# Mutating an antibody Fv against a BIG2 domain-containing protein

The target, from a BIG2 domain-containing protein: MKVGDVKPLTATVAPDDATDKTVTWSSSDEKIVTVDANGSTTAVAVGAATVTVKTKDGEFTADCVVMVTAKE

The starting Fv, numbered sequentially along each chain (H: heavy, L: light, target residues unprefixed): VH: QVQLQESGPGLVKPSETLSVTCTVSGGSISASMSINGWIRQPPGKGLEWIGSIDSDGDTYYNPSLKSRVTISVDTSKNQFSLKLSSVTAADTAVYYCARFEALPKSVERSKNQGPKFHWGQGTLVTVSS VL: DIQMTQSPSTLSASVGDSVTITCRASQSISDFLAWYQQKPGKAPKLLIYKASTLESGVPSRFSGSGSGTEFTLTISSLQPDDFATYYCQQFYEFPLTFGQGTKLEIK

Here is the predicted structure of the unmutated complex.
């Protein structure tokens, strides 16, 4: 992603019969990458950070590594 | 699951353009948050990153090579390619394609939930007259 | 650009030993570091990603630690299969860079 880019990340809880499909999003370094409650991810500064989505009970997690590059 | 296979001529003449193609199977080359790239290793030497192309089509090149390097994607064939112009004997190396996958957007029970790194087996390209 | 420096360049050890390989970055890379093992004629194999996370199928005698600028790969209780060349790689920013490699030889 380039600095200033906004990309949606989406999560589908599997299996589809899970009782609670609520997720939370977090970033390992908000100075590099931010993410809102809906998974909308914003590149802030050059570097790398991990965006994590977690089910409410914390049993299922997924990590996405985001590399941010300078705007042209 | 995802597999990478390099292909191309194993012998290139000096001053010509080296060309290698990587075919991706088991996954889409245009998948969001994926990065496809090239690494080379001269015989008996270390690994050198050549360049990468991301899912948005942006390219990133090793500064020492960037004037000679082009990386491109053919989504219809699920392939990405390296061209290195004006080669010399110093460009003789094993060329590896590699793919870094951000995790799928789904959250799945009991699956590996981290990023995935994939390498091809490598292809030797020799620059010789 | 971020320079990666590995030490030692060559390491001799016996089966059963424990060894440590160090990787230093010229500026902070947080924990965005990978360790690879490479045997002659083969592609590099990912051992550890994000400094300390063991890749699936990799024996637990491999471990990684570090953050910022200093990182270590430790192999406890060396096995014959562990004699290979090891590389670190940062993936914090482009250009991506590798350490120069550490060759682990049987004594």

All structures and binding outcomes here are computed predictions, not measurements.

## Round 1: H:L103->K and H:E108->D

H:L103->K with H:E108->D is expected to enhance affinity. The leucine has no stable contact, whereas lysine packs against C64 and hydrogen-bonds to the T10 backbone, as suits a long chain with a polar tip. H:108 only grazes the target either way, so lysine is the likelier contributor, though untested alone. Both enter the working design.

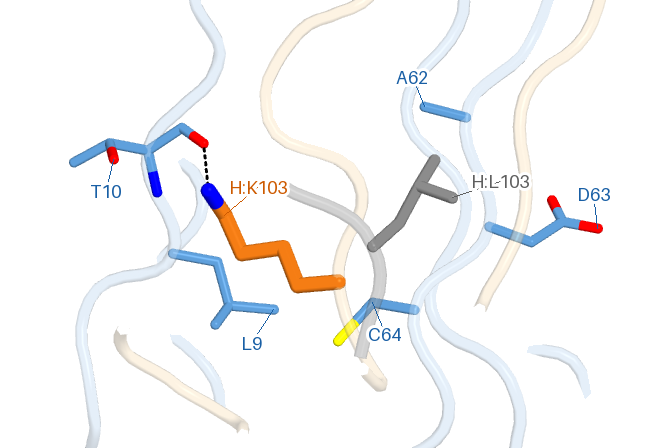
H:L103->K near L9, T10 and C64, with the old side chain gray, the new one orange and target residues blue. Throughout, dashed lines are the polar contacts of just the one model drawn; some don't hold up in repeat predictions, and the text doesn't count them.

## Round 2: H:D56->Q and L:Y92->P

H:D56->Q plus L:Y92->P gives a far poorer predicted binder, with no reliable placement on the target. Glutamine cannot keep the aspartate's salt bridge to K7. Proline removes the ring lying on G47 and A48 and may distort the backbone that bonds to A48.

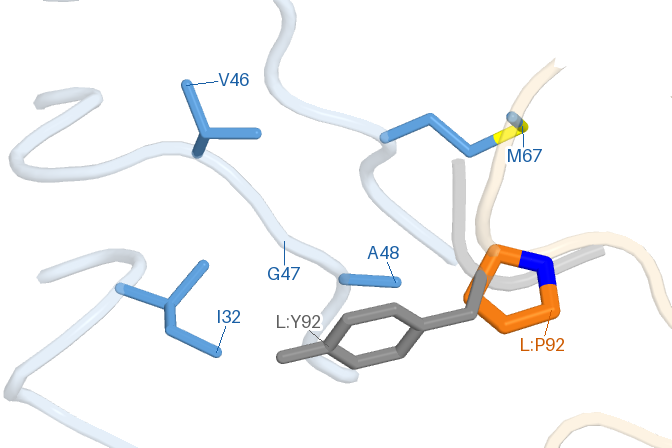
L:Y92->P beside G47 and A48.

## Round 3: H:P115->Y and L:Y92->F

H:P115->Y and L:Y92->F together are expected to hurt. Both positions keep their contacts, and phenylalanine adds I32, so the local changes don't explain it. The cost may lie elsewhere: H:K103 loses its T10 bond, H:M33 leaves L9 and H:P104 leaves D63.

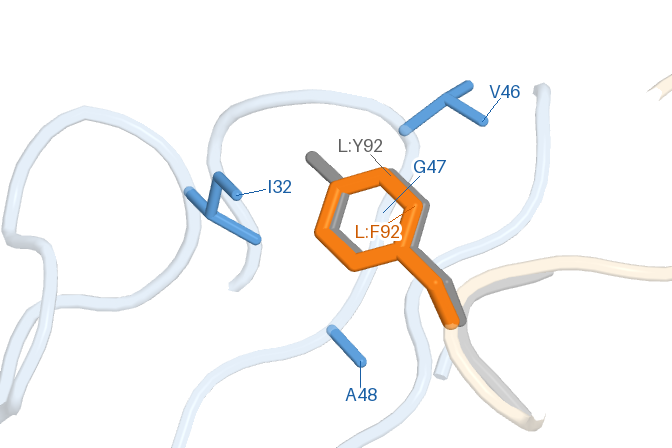
L:Y92->F near I32, G47 and A48.

## Round 4: H:M33->R and H:Q113->V

With H:M33->R and H:Q113->V, the Fv is predicted to bind more tightly, and both are kept. Arginine gives up methionine's V66 contact but still packs against L9 and C64. It adds hydrogen bonds to T41 and the K7 and P8 backbones, which plausibly outweigh repulsion from K7. Valine preserves glutamine's A62 contact and backbone bonds to T61 and D63.

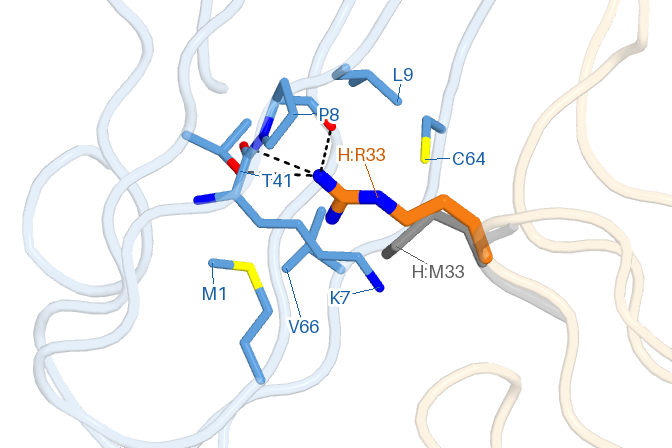
H:M33->R among K7, P8, L9 and T41.

## Round 5: H:Y60->F and L:F91->D

H:Y60->F with L:F91->D is expected to reduce affinity sharply, and no convincing complex emerges. The first mutation removes a hydroxyl from the ring on T69. The second puts a charge beside hydrophobic V65 and M67, probably the harsher change.

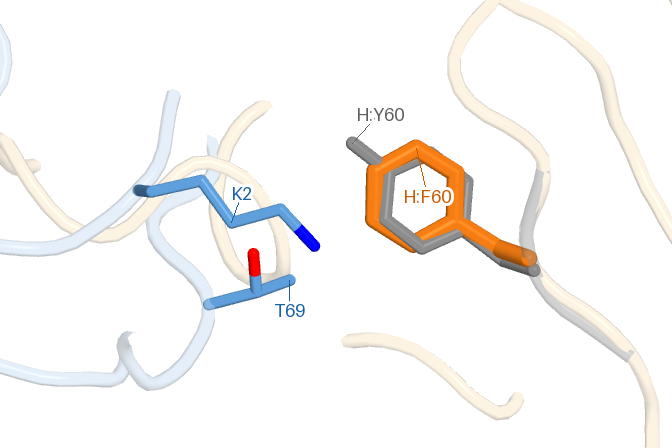
H:Y60->F near K2 and T69, overlaid on the earlier design's pose.

## Round 6: H:R33->Y and H:V113->I

The H:R33->Y, H:V113->I variant is predicted to bind more weakly. Tyrosine keeps the P8 backbone bond but loses those to K7 and T41, presumably because one hydroxyl cannot replace arginine's several donors. Isoleucine retains the backbone pairing but no longer rests on A62.

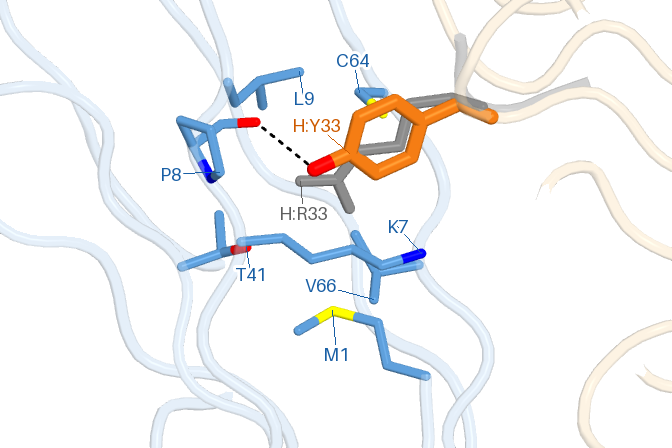
H:R33->Y beside K7, P8 and T41.

## Round 7: H:K103->R and H:K105->R

H:K103->R and H:K105->R are expected to hurt badly, despite conserving charge. H:103 comes off L9 and C64, the Fv shifts, and H:R33 loses its P8 and T41 bonds. H:105 only brushes T12 either way, suggesting that arginine's broader head fits poorly at H:103.

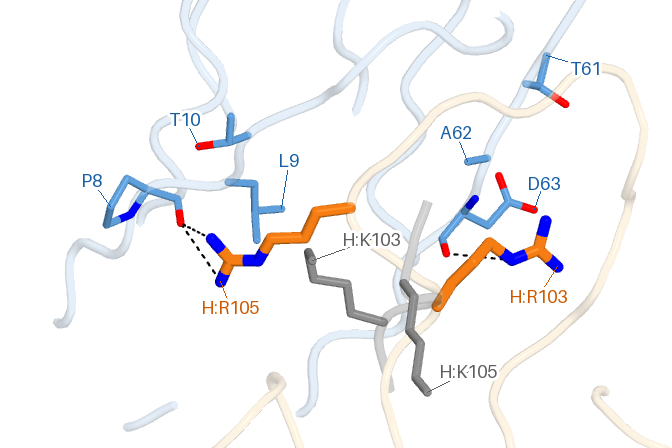
H:K103->R and H:K105->R near L9, T10 and A62, with the old binder overlaid on the new pose.

## Round 8: H:F100->Q and H:V113->L

H:F100->Q plus H:V113->L makes a much poorer predicted binder. Glutamine loses the ring's contact with V65, leucine loses A62 and both backbone bonds, and the Fv moves. Leucine may suit this strand pairing less than valine, although the original glutamine shows that beta-branching isn't required.

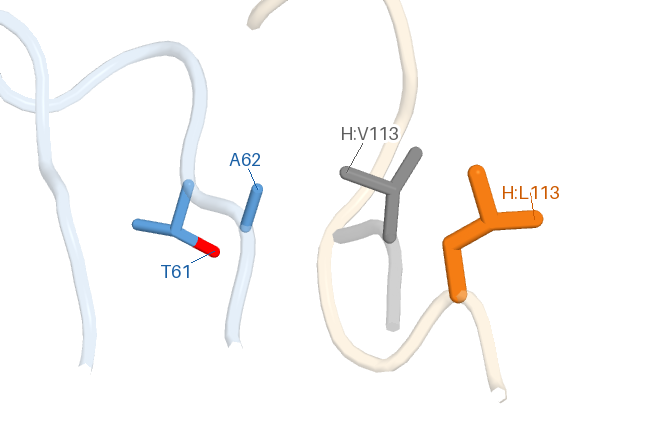
H:V113->L next to T61 and A62.

## Round 9: H:G114->P and L:F91->A

H:G114->P with L:F91->A is predicted to bind far more weakly. Both original residues touch the target only lightly, yet the Fv repositions and H:F100 leaves V65. They may shape the binding loops, glycine through backbone freedom and phenylalanine through bulk.

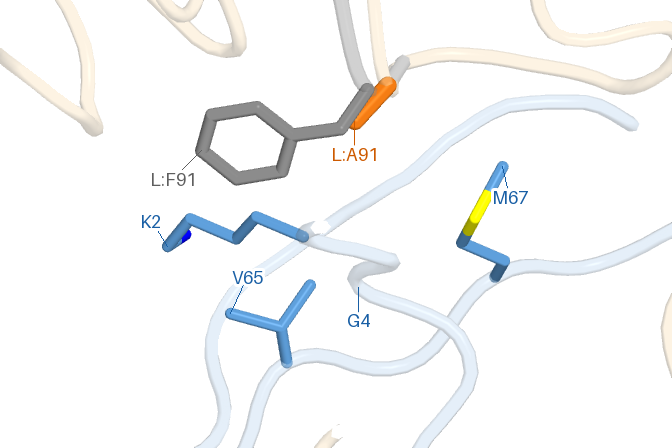
L:F91->A near V65 and M67.

## Round 10: H:R109->K and L:Y92->T

Combining H:R109->K and L:Y92->T is expected to reduce affinity. Lysine keeps the D57 salt bridge and trades a bond to the D20 backbone for contacts with A14 and T55. Threonine loses tyrosine's packing on G47 and A48 and its backbone bond, perhaps the greater cost.

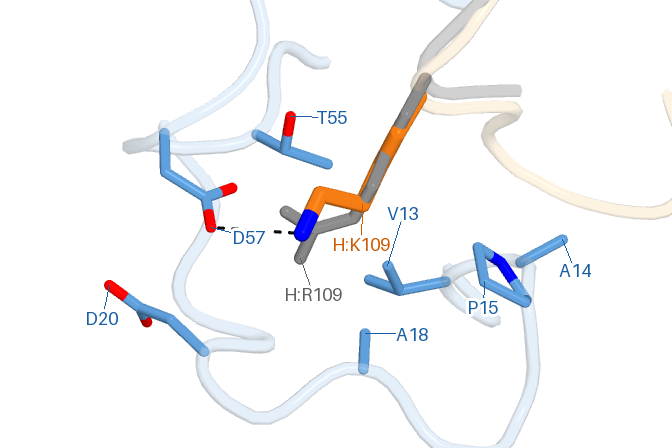
H:R109->K among A14, D20, T55 and D57.

## Round 11: H:Y60->L and H:R109->H

H:Y60->L and H:R109->H are expected to hurt severely, leaving the binding geometry uncertain. Leucine removes the aromatic ring from T69. Histidine, shorter and mostly neutral, is unlikely to reproduce arginine's links to D20 and D57.

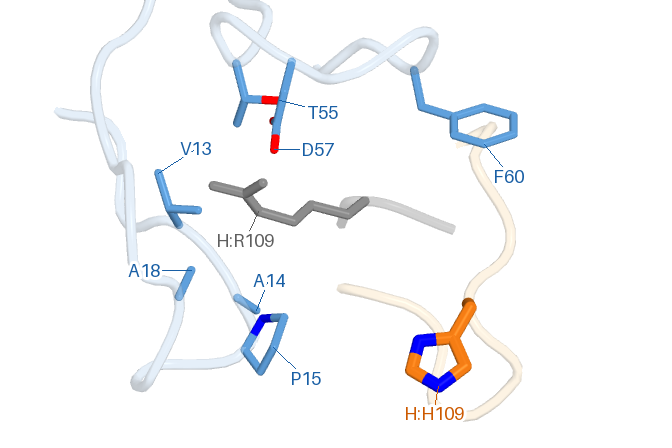
H:R109->H near V13 and D57, superimposed on the earlier design's pose.

## Round 12: L:F32->I and L:F94->G

L:F32->I with L:F94->G yields a far poorer predicted binder that cannot be placed reliably. The first ring covers A48, A49 and V65, and the second M67 and T69, so replacing both probably strips away too much hydrophobic contact.

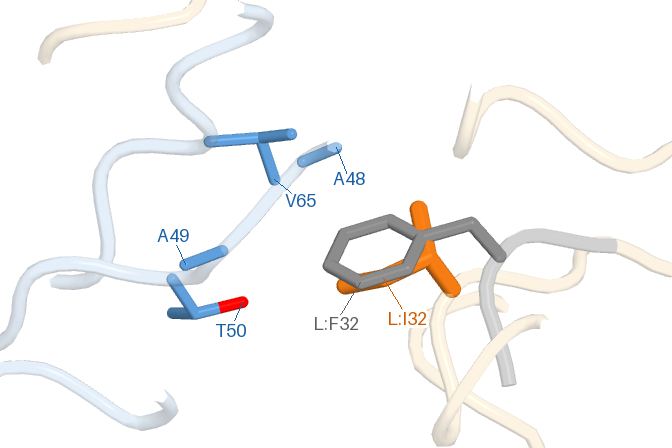
L:F32->I facing A48, A49 and V65.

## Round 13: H:K103->H and H:D108->A

With H:K103->H and H:D108->A, predicted binding is weaker. Histidine keeps C64 but loses L9, perhaps for lack of reach. Alanine stays peripheral, yet neighboring H:S106 and H:V107 lose contacts with T12, suggesting a disturbed loop.

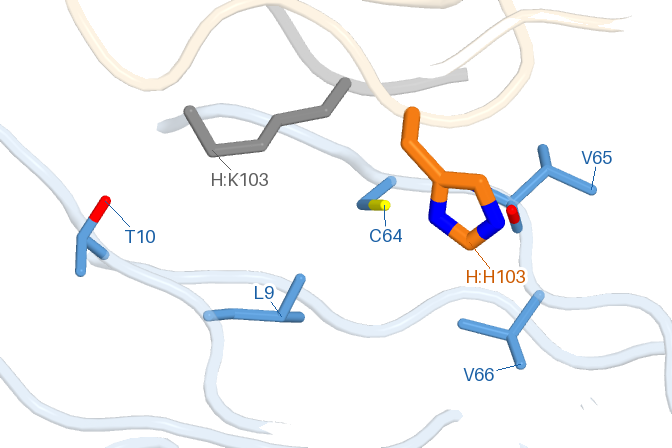
H:K103->H near L9 and C64.

## Round 14: H:P104->K and H:S110->T

H:P104->K plus H:S110->T is expected to reduce affinity greatly. Lysine barely reaches A62, where proline packs, and threonine loses serine's faint contact with F60. H:R33 and H:F100 also lose contacts, so proline's rigidity may help seat the Fv.

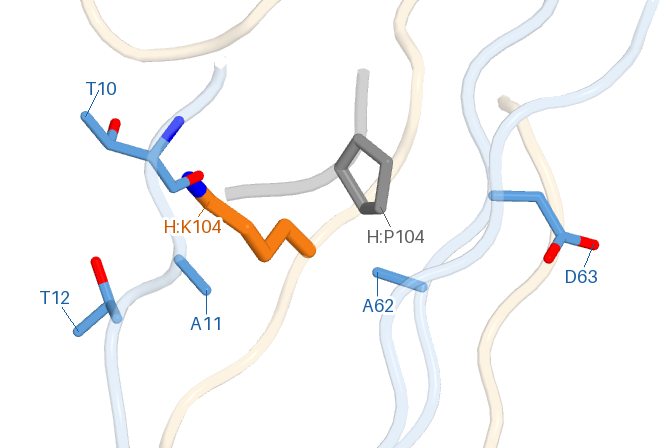
H:P104->K beside A62 and D63.

## Round 15: H:S32->D and L:F91->Y

H:S32->D with L:F91->Y is expected to help, and both join the working design. Aspartate forms a salt bridge with K7 where serine has no lasting contact, possibly offsetting the charge of H:R33. Tyrosine packs against V65, which phenylalanine only skims, and H:K103 regains hydrogen bonding to T10. Either mutation could account for the gain.

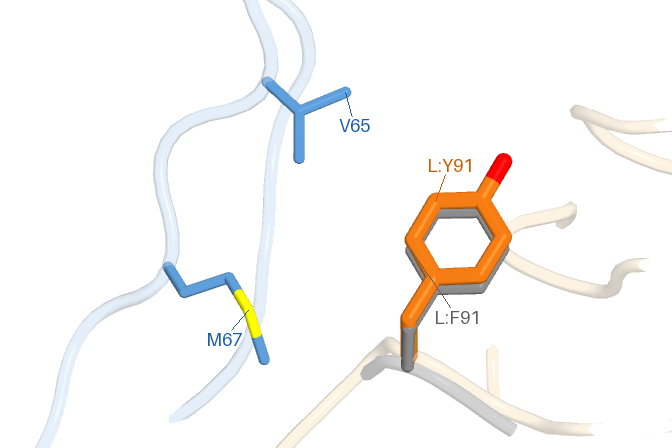
L:F91->Y beside V65 and M67.

## The resulting design

The best design carries H:S32->D, H:M33->R, H:L103->K, H:E108->D, H:Q113->V and L:F91->Y, and is a far better predicted binder than the start.

Its sequence: VH: QVQLQESGPGLVKPSETLSVTCTVSGGSISADRSINGWIRQPPGKGLEWIGSIDSDGDTYYNPSLKSRVTISVDTSKNQFSLKLSSVTAADTAVYYCARFEAKPKSVDRSKNVGPKFHWGQGTLVTVSS VL: DIQMTQSPSTLSASVGDSVTITCRASQSISDFLAWYQQKPGKAPKLLIYKASTLESGVPSRFSGSGSGTEFTLTISSLQPDDFATYYCQQYYEFPLTFGQGTKLEIK

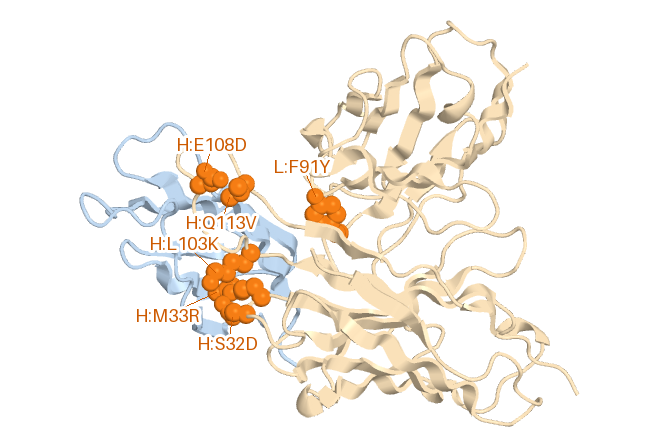
The final complex, with the target pale blue, the binder pale orange and mutated side chains as orange spheres.

## What this target wants

The predictions favor a CDR-H3 that pairs with the target's backbone: H:A102 with V65, H:V107 with T12 and A14, and H:V113 with T61 and D63. They favor aromatic rings at H:100, L:32 and L:91 around V65, at L:92 on G47 and A48, and at L:94 and H:60 by T69. Long hydrogen-bond donors suit the exposed backbone, with arginine at H:33 and H:109 and lysine at H:103, while aspartates at H:32 and H:56 complement K7.

Since the mutations come in pairs, each single preference is an inference. With that caution, the predictions argue against shrinking the aromatics, putting charge beside V65, adding or removing prolines in the binding loops, and treating lysine and arginine as interchangeable.